The target was an ImmA/IrrE family metallo-endopeptidase from an unclassified Corynebacterium.

Target sequence: MDLEATAENMEVKILPTPGLRDDLNAIYIHGHRVIFIQENLGPYTARSARTHELGHAHHKDEHSCSIRLERRADEWAAGALITPHDSREAEQLYGHRTGVIAWALGVTPHLVKVWRTMARTAPRKITVRN

Starting minibinder sequence: MRSKEEVKRELREKFGEAAEDLFDGTVSEIKRHASDEEKKEEKLENLRNMLKALKERGPDFDLDVDEFVESVRREYSR

This is the structural model for those sequences.
């Protein structure tokens, strides 16, 4: 996914800041349609954080989000960044450990866990009948 | 209570130039829509949400957001 093109399509600006708390990578401010992202993040963390906040933008979430809305943004980001084909291919090449898969897919281990939970409930093998 | 200039300066120090610019732009929108009550209130709410979000997620930023936003509302209510 091209995150810059996706942000432009949503009319969202992504802006750097040094000032977020150490445990936060990014925030979305809905009224302004701005994502502030913490400076100097590693590339996989930055990619995952930006996509998570774009999930809030997609769903038009306010700045104060419940656990349910945070989970929805995580699920949106995991679905945007991870495909069944790429996950299966990475597992065949490198094994199933979450950290290795996150490395192979260019995302955080957290998003791999989110994606796997989503895939566990998806009946893709069953729904291919006919 | 802090002036707009004091808040602007603190935003730049704590959250960087982009946050300062966003604050300036929001205040300018409030001023520009001073005679359009619906749009003015929308932009005042944008200002409130921005300041609350940054205060919630950044370094110590001691500001009574609601009182500050009300002072801005009064300034552009004439």
């Amino acid at each position: 996914m091209d995150l810059e093109a996706t942000a432009e399509n949503m009319e969202v600006k992504i802006l750097p800041t040094p000032g977020l708390r150490d445990d936060l990578n990014a925030i979305y401010i809905h009224g302004h349609r701005v994502i502030f992202i913490q400076e100097n993040l590693g590339p996989y963390t930055a990619r995952s954080a930006r996509t998570h906040e774009l999930g809030h933008a997609h769903h038009k979430d306010e700045h104060s989000c419940s656990i349910r809305l945070e989970r929805r943004a995580d699920e949106w980001a995991a679905g945007a960044l991870i495909t069944p084909h790429d996950s299966r291919e990475a597992e065949q090449l490198y094994g199933h450990r979450t950290g290795v898969i996150a490395w192979a897919l260019g995302v955080t281990p957290h998003l791999v866990k989110v994606w796997r939970t989503m895939a566990r409930t998806a009946p893709r093998k069953i729904t291919v009948r006919n | 209570m802090r002036s707009k200039e004091e808040v602007k300066r603190e935003l730049r120090e704590k959250f960087g130039e982009a946050a300062e610019d966003l604050f300036d732009g929001t205040v300018s929108e409030i001023k520009r829509h001073a005679s359009d009550e619906e749009k003015k209130e929308e932009k005042l709410e944008n200002l409130r949400n921005m300041l609350k979000a940054l205060k919630e997620r950044g370094p110590d930023f001691d500001l009574d957001v609601d009182e500050f936003v009300e002072s801005v509302r009064r300034e552009y209510s004439r």

All structures and changes in binding described here were computed by structure prediction, and none was measured experimentally.

The first mutant changed Phe15 to Tyr in helix 1 of the binder and was a poorer predicted binder than the starting design. Phe15 had rested against Gly19 in a target loop, while its backbone formed a hydrogen bond to the target's Thr17. Tyrosine adds only a hydroxyl, which may have been hard to accommodate there, but the mutant could not be placed reliably on the target, so the cause remained uncertain.

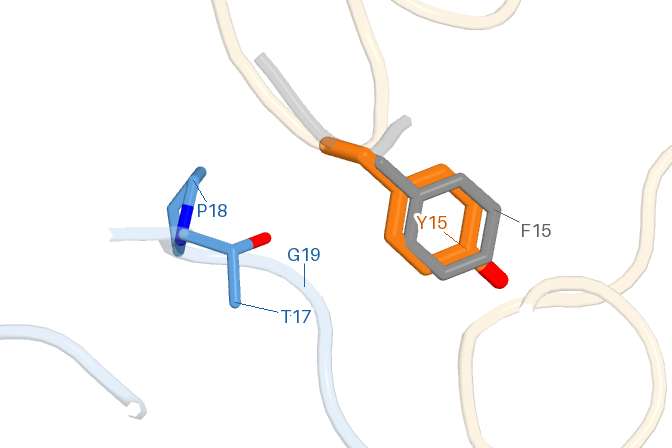
Phe15 to Tyr near the target's Thr17, Pro18 and Gly19, with the old side chain in gray, the new one in orange and target residues in blue. Each close-up shows one of several predicted models, with close polar atoms joined by dashes; the description keeps to bonds found in a majority of the models.

Changing Leu22 to Met in helix 2 together with Arg57 to Ile in helix 3 was predicted to diminish binding greatly. Leu22 had lain against the target's His32, Val34 and Phe36. Arg57 had touched the target's Leu24 and Ile27, formed a backbone-to-backbone hydrogen bond with Arg21 and bonded to the backbone of His63. No dependable complex emerged, and the loss could not be assigned to either substitution.

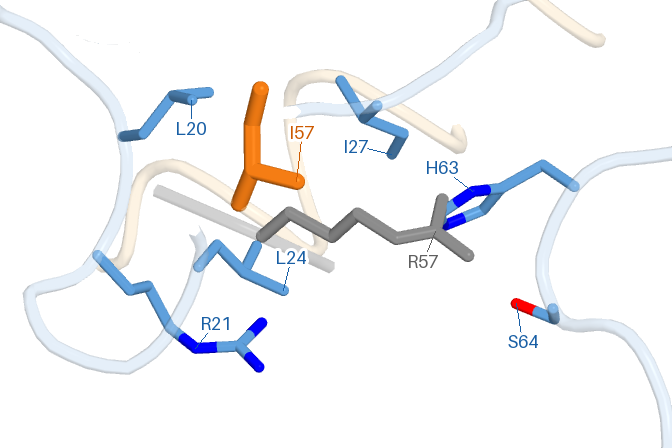
Arg57 to Ile, with the target's Arg21, Leu24, Ile27 and His63.

With Glu56 to Met in helix 3, computed binding stayed about level, and the starting design was retained. The hydrogen bond to the target's Arg21 survived, as it came from the binder's backbone. Methionine also reached the target's Ser64, and the binder's Ala53 met Ile29, while its Pro59 lost touch with Gly19. The negative charge at position 56 therefore seemed dispensable.

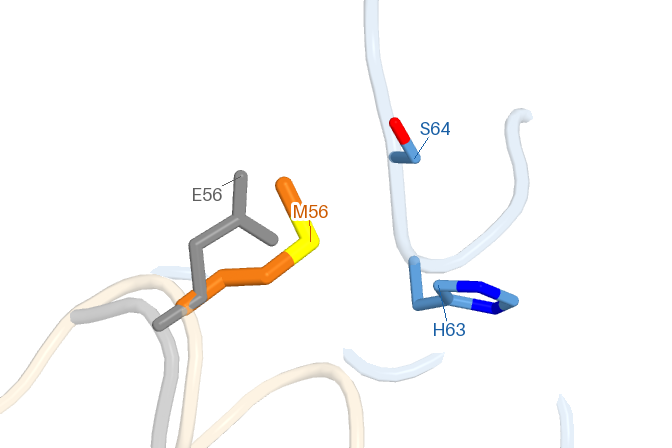
Glu56 to Met beside the target's His63 and Ser64.

A mutant combining Lys52 to Gln and Arg57 to Gln, both in helix 3, was expected to be a weaker binder. Lys52 had made no consistent contact with the target, whereas Arg57 had reached Arg21, Leu24, Ile27 and His63. Each substitution replaced a positive side chain with a shorter, neutral amide, but the position of the resulting binder was too uncertain to show which mattered.

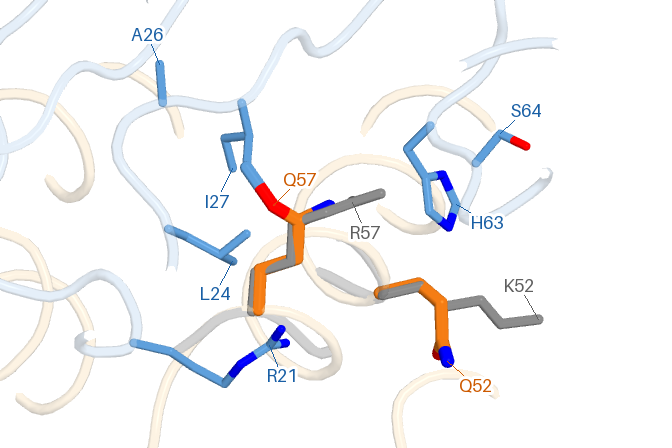
Arg57 to Gln and Lys52 to Gln, with the target's Arg21, Leu24, Ile27 and His63.

When Phe15 to Thr was paired with Ala19 to Val, predicted affinity decreased sharply. Phe15 had covered the target's Gly19, and Ala19, in helix 2, had sat against the target's Phe36. The pair removed an aromatic ring and introduced two β-branched residues, which generally suit helices poorly. Either effect could have contributed, and the prediction gave no settled arrangement in which to distinguish them.

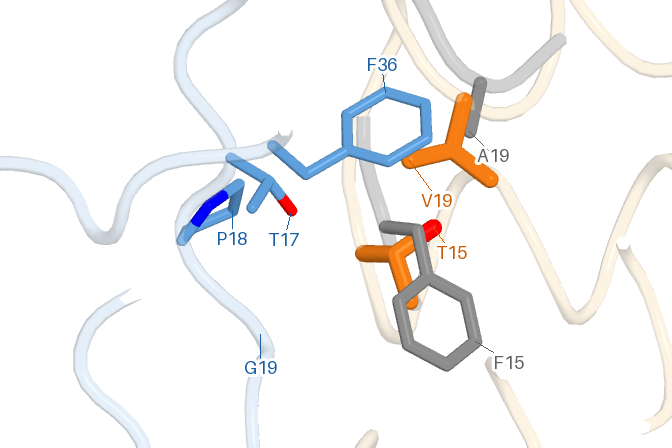
Phe15 to Thr and Ala19 to Val, with the target's Thr17, Gly19 and Phe36.

Phe15 to Tyr, this time accompanied by Ala18 to Gln in helix 2, gave a poorer predicted binder. Ala18 had offered its methyl group to the target's Leu15, and glutamine put a longer, polar side chain beside that nonpolar residue. Again the binder was not placed with confidence. Since Tyr15 alone had been unfavorable, the result said little about Gln18, except that it did not rescue the tyrosine.

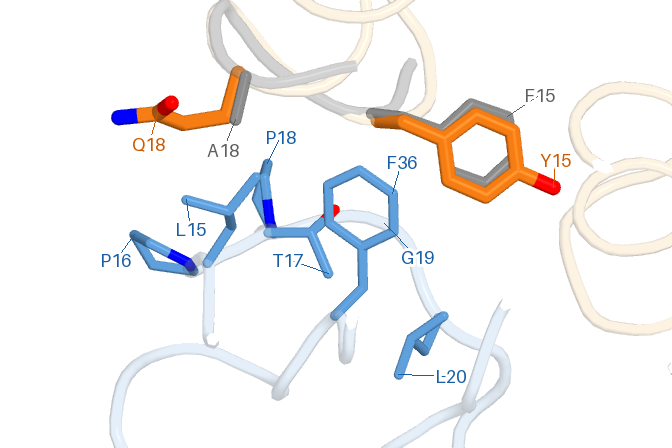
Phe15 to Tyr and Ala18 to Gln, with the target's Leu15, Thr17, Gly19 and Phe36.

Substituting Arg2 to Met, in the loop at the binder's amino terminus, was predicted to boost binding. Neither the arginine nor the methionine made a lasting contact with the target, so the interface offered no explanation for the gain. This mutant became the best design so far, and Met2 was carried forward.

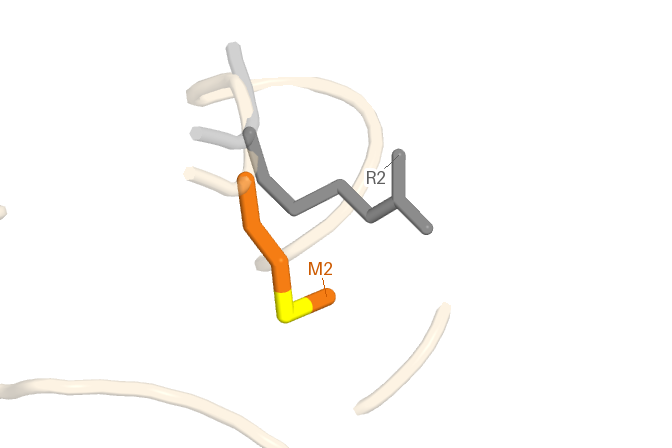
Arg2 to Met, with no target residue close enough to be drawn.

Computed binding went up when Arg57 to Ala was added. Alanine gave up the contact with the target's Leu24 and the hydrogen bond to the backbone of His63, but still touched Ile27 and kept the backbone-to-backbone bond with Arg21. A small, helix-favoring residue may have let the two backbones meet without having to accommodate a long, charged side chain. The earlier mutants with the bulkier Ile or Gln here were compatible with that reading, although each had carried a second substitution. Ala57 joined Met2 in the best design so far.

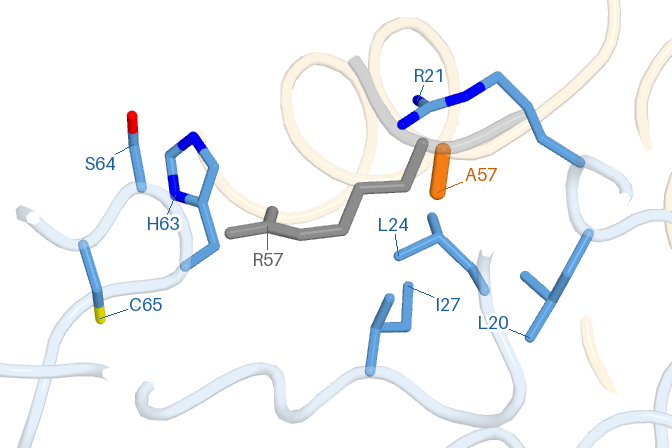
Arg57 to Ala, with the target's Arg21, Leu24, Ile27 and His63.

Ala19 to Phe and Lys52 to Glu together yielded a mutant expected to bind more weakly. Where Ala19 had touched only the target's Phe36, the ring also reached Thr17 and Ile29, while position 52 merely grazed His63 with either charge. The binder's Ala18 gained a contact with Phe36, and the backbone of its Asn46 bonded to His32. However, its Leu22 left Val34, its Leu54 left Phe36, and its Thr26 lay against His32 without the former hydrogen bond. The ring may have displaced well-fitted neighbors, although an effect of the charge reversal could not be excluded.

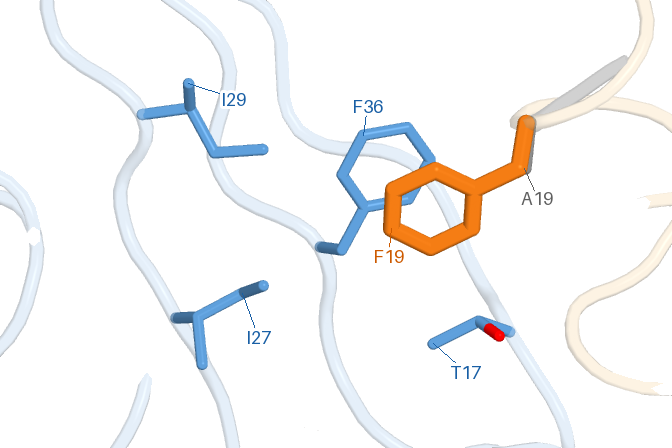
Ala19 to Phe among the target's Thr17, Ile27, Ile29 and Phe36.

Met50 to Arg, in helix 3, made for a far poorer predicted binder. Methionine had lain against the target's His32, at the edge of the hydrophobic surface formed by Ile29, Val34 and Phe36. The arginine mutant had no well-defined placement on the target. A plausible inference was that a charged group was too costly to bury in this largely nonpolar setting.

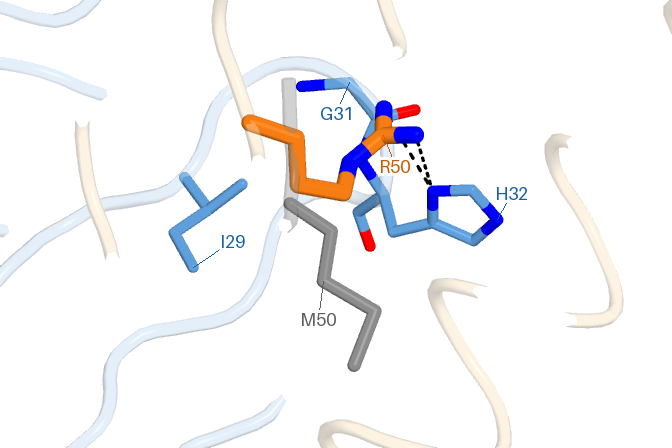
Met50 to Arg near the target's Ile29, Gly31 and His32.

Predicted affinity also decreased steeply with Thr26 to Ile in helix 2. The threonine had formed a hydrogen bond with the target's His32, whereas isoleucine, also β-branched but lacking a hydroxyl, could only press against it. The binder's Asn46 came into contact with His32, but its Met50 lost that contact and its Leu22 parted from Val34. The histidine thus appeared to need a polar partner here, perhaps one that also held the neighboring contacts in register.

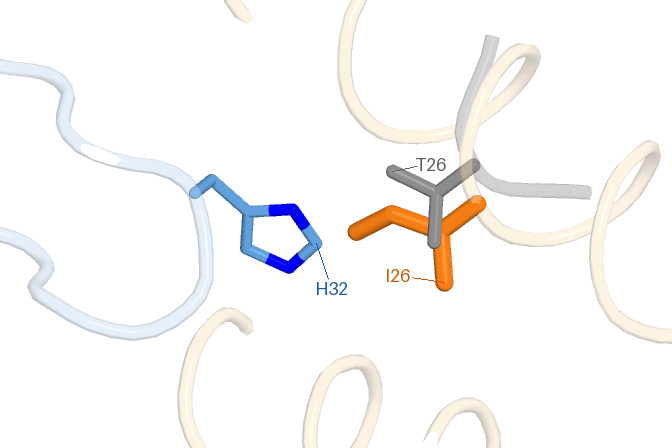
Thr26 to Ile beside the target's His32.

Lys52 to Leu left computed binding essentially unchanged. Lysine had only brushed the target's His63, and leucine settled against it more fully. This added nonpolar contact at the rim of the interface brought no evident benefit, and the best design so far kept Lys52.

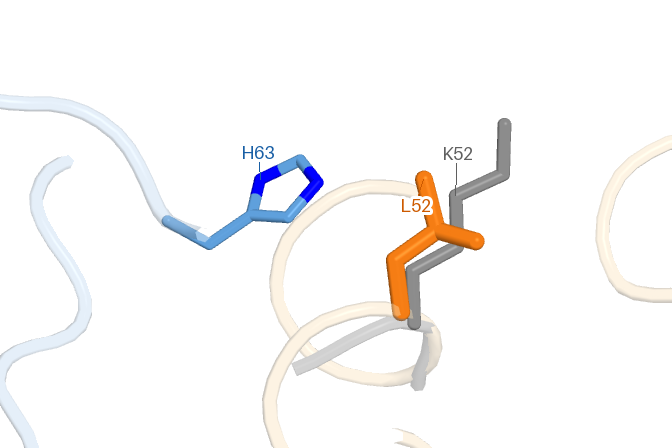
Lys52 to Leu beside the target's His63.

The mutant carrying Met50 to Tyr and Glu56 to Met was expected to be a stronger binder. Met50 had touched only the target's His32, but the tyrosine ring spanned Ile29, His32 and Phe36, and Met56 preserved the backbone hydrogen bond to Arg21. The binder's Leu54 gained a contact with Ile29, while its Ala18 moved off the target's Leu15. Broader coverage of the hydrophobic surface by tyrosine was a reasonable explanation, since Met56 alone had been neutral in the starting design, but Tyr50 was never introduced on its own. Both substitutions joined Met2 and Ala57 in the best design so far.

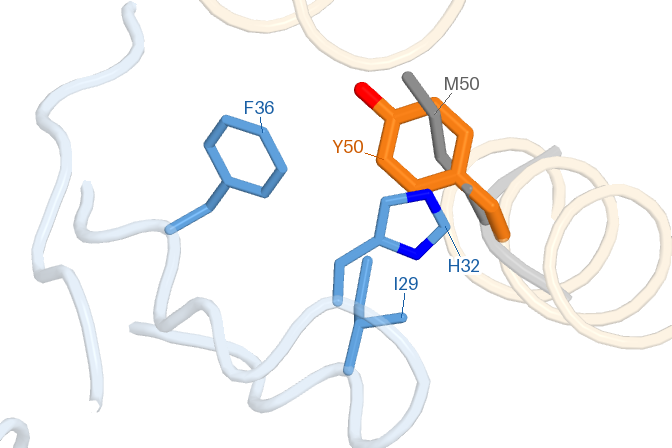
Met50 to Tyr against the target's Ile29, His32 and Phe36.

On changing Tyr50 to Lys, computed binding went down markedly. The ring that had covered the target's Ile29, His32 and Phe36 gave way to a flexible, charged chain, and the complex could no longer be modelled with confidence. Together with the arginine mutant, this suggested that the site tolerated positive charge poorly.

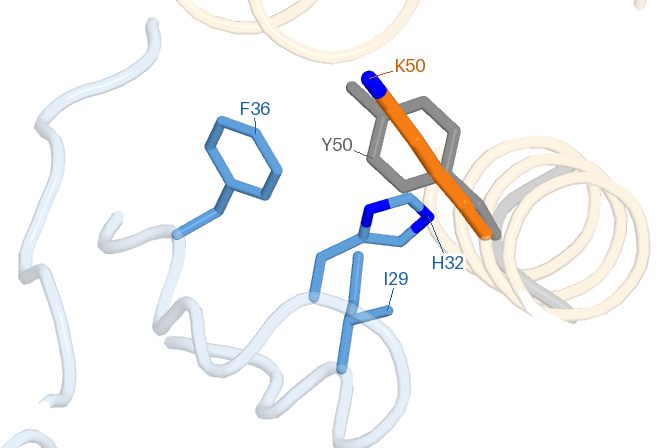
Tyr50 to Lys, with the target's Ile29, His32 and Phe36.

Tyr50 to Ile combined with Ala53 to Val, both in helix 3, was predicted to diminish binding substantially. Isoleucine still touched the target's His32 but reached neither Ile29 nor Phe36. Valine kept the contacts of Ala53 with the target's Ile29 and His63 and added Ile27. Meanwhile, the binder's Leu54 lost Ile29 and its Ala18 regained the target's Leu15. Reduced coverage at position 50, crowding at position 53 or the strain of two β-branched residues in one helix might each have been responsible.

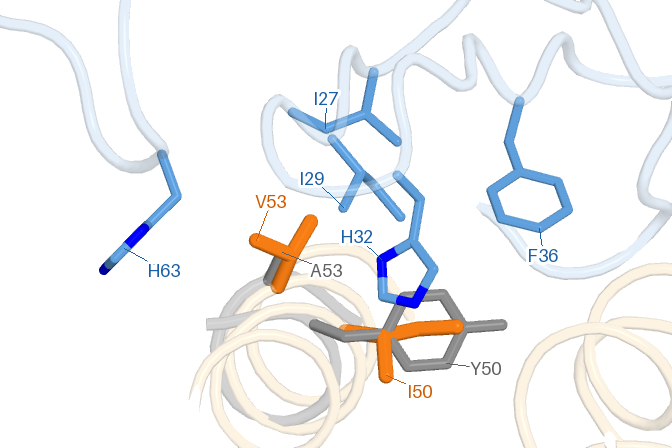
Ala53 to Val and Tyr50 to Ile, with the target's Ile27, Ile29, His32, Phe36 and His63.

Predicted affinity held roughly steady with Phe15 to Trp. Tryptophan retained the backbone hydrogen bond to the target's Thr17 and the contact with Gly19, and its larger ring also lay against Thr17, Leu20 and Phe36. The binder's Leu54 lost its contact with Ile29, which may have offset those additions. The site evidently had room for a larger ring, so bulk alone was unlikely to explain the earlier result with tyrosine. Phe15 was retained.

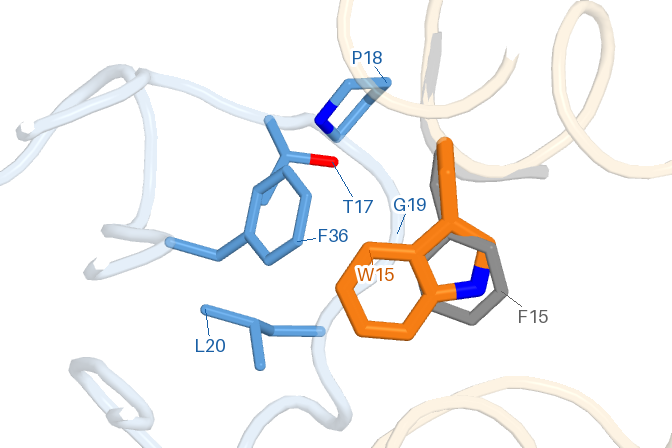
Phe15 to Trp, with the target's Thr17, Gly19, Leu20 and Phe36.

Phe15 to Thr, made on its own, produced a much poorer predicted binder. The backbone hydrogen bond to the target's Thr17 remained, but the short side chain no longer reached Gly19, and a renewed contact between the binder's Ala18 and the target's Leu15 did not compensate. Across the variants at this position, a large, mostly nonpolar ring seemed necessary, perhaps because glycine leaves the loop backbone exposed for a flat surface to rest on.

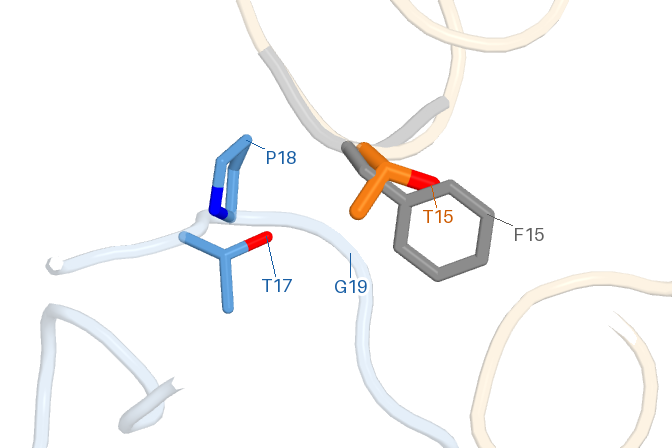
Phe15 to Thr near the target's Thr17, Pro18 and Gly19.

The best design overall carried Arg2 to Met, Met50 to Tyr, Glu56 to Met and Arg57 to Ala. It was expected to be a far stronger binder than the starting design, and its interface was modelled with confidence.

Final sequence: MMSKEEVKRELREKFGEAAEDLFDGTVSEIKRHASDEEKKEEKLENLRNYLKALKMAGPDFDLDVDEFVESVRREYSR

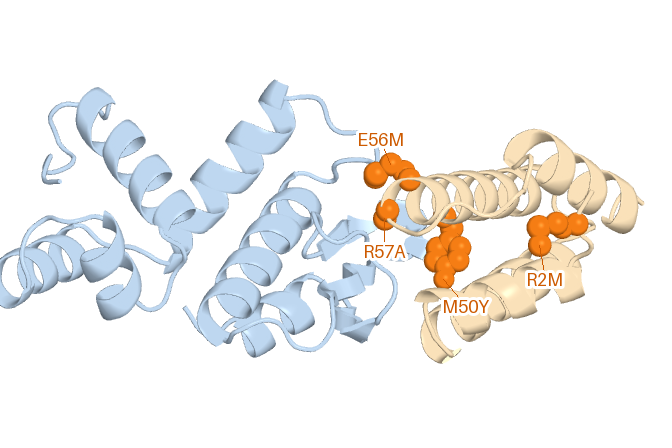
The whole final complex, with the target in pale blue, the binder in pale orange and the side chains that differ from the start as orange spheres.

The predictions favored a binder that covered the target's Ile29, His32, Val34 and Phe36 with closely fitting, uncharged side chains. These were a tyrosine at position 50 and leucines at 22 and 54, with alanines at 19 and 53, where larger residues fared worse, though only in double mutants. Beside this core, the target's His32 called for a hydrogen-bonding partner such as Thr26, and the binder's Asn46 and Asn49 rested on Gly31 and His63, respectively. The target loop around Gly19 favored Phe or Trp at position 15, and Arg21 was held through the backbone of binder positions 56 and 57. Alanine was preferred at 57, whereas 56 accepted either Glu or Met.

The predictions argued against Arg or Lys at position 50, Tyr or Thr at position 15, and replacing the hydrogen bond at position 26 with a purely nonpolar contact. Extra contacts at positions 15, 52 and 56 brought no computed gain in themselves, and appeared to matter less than preserving the fit of the core.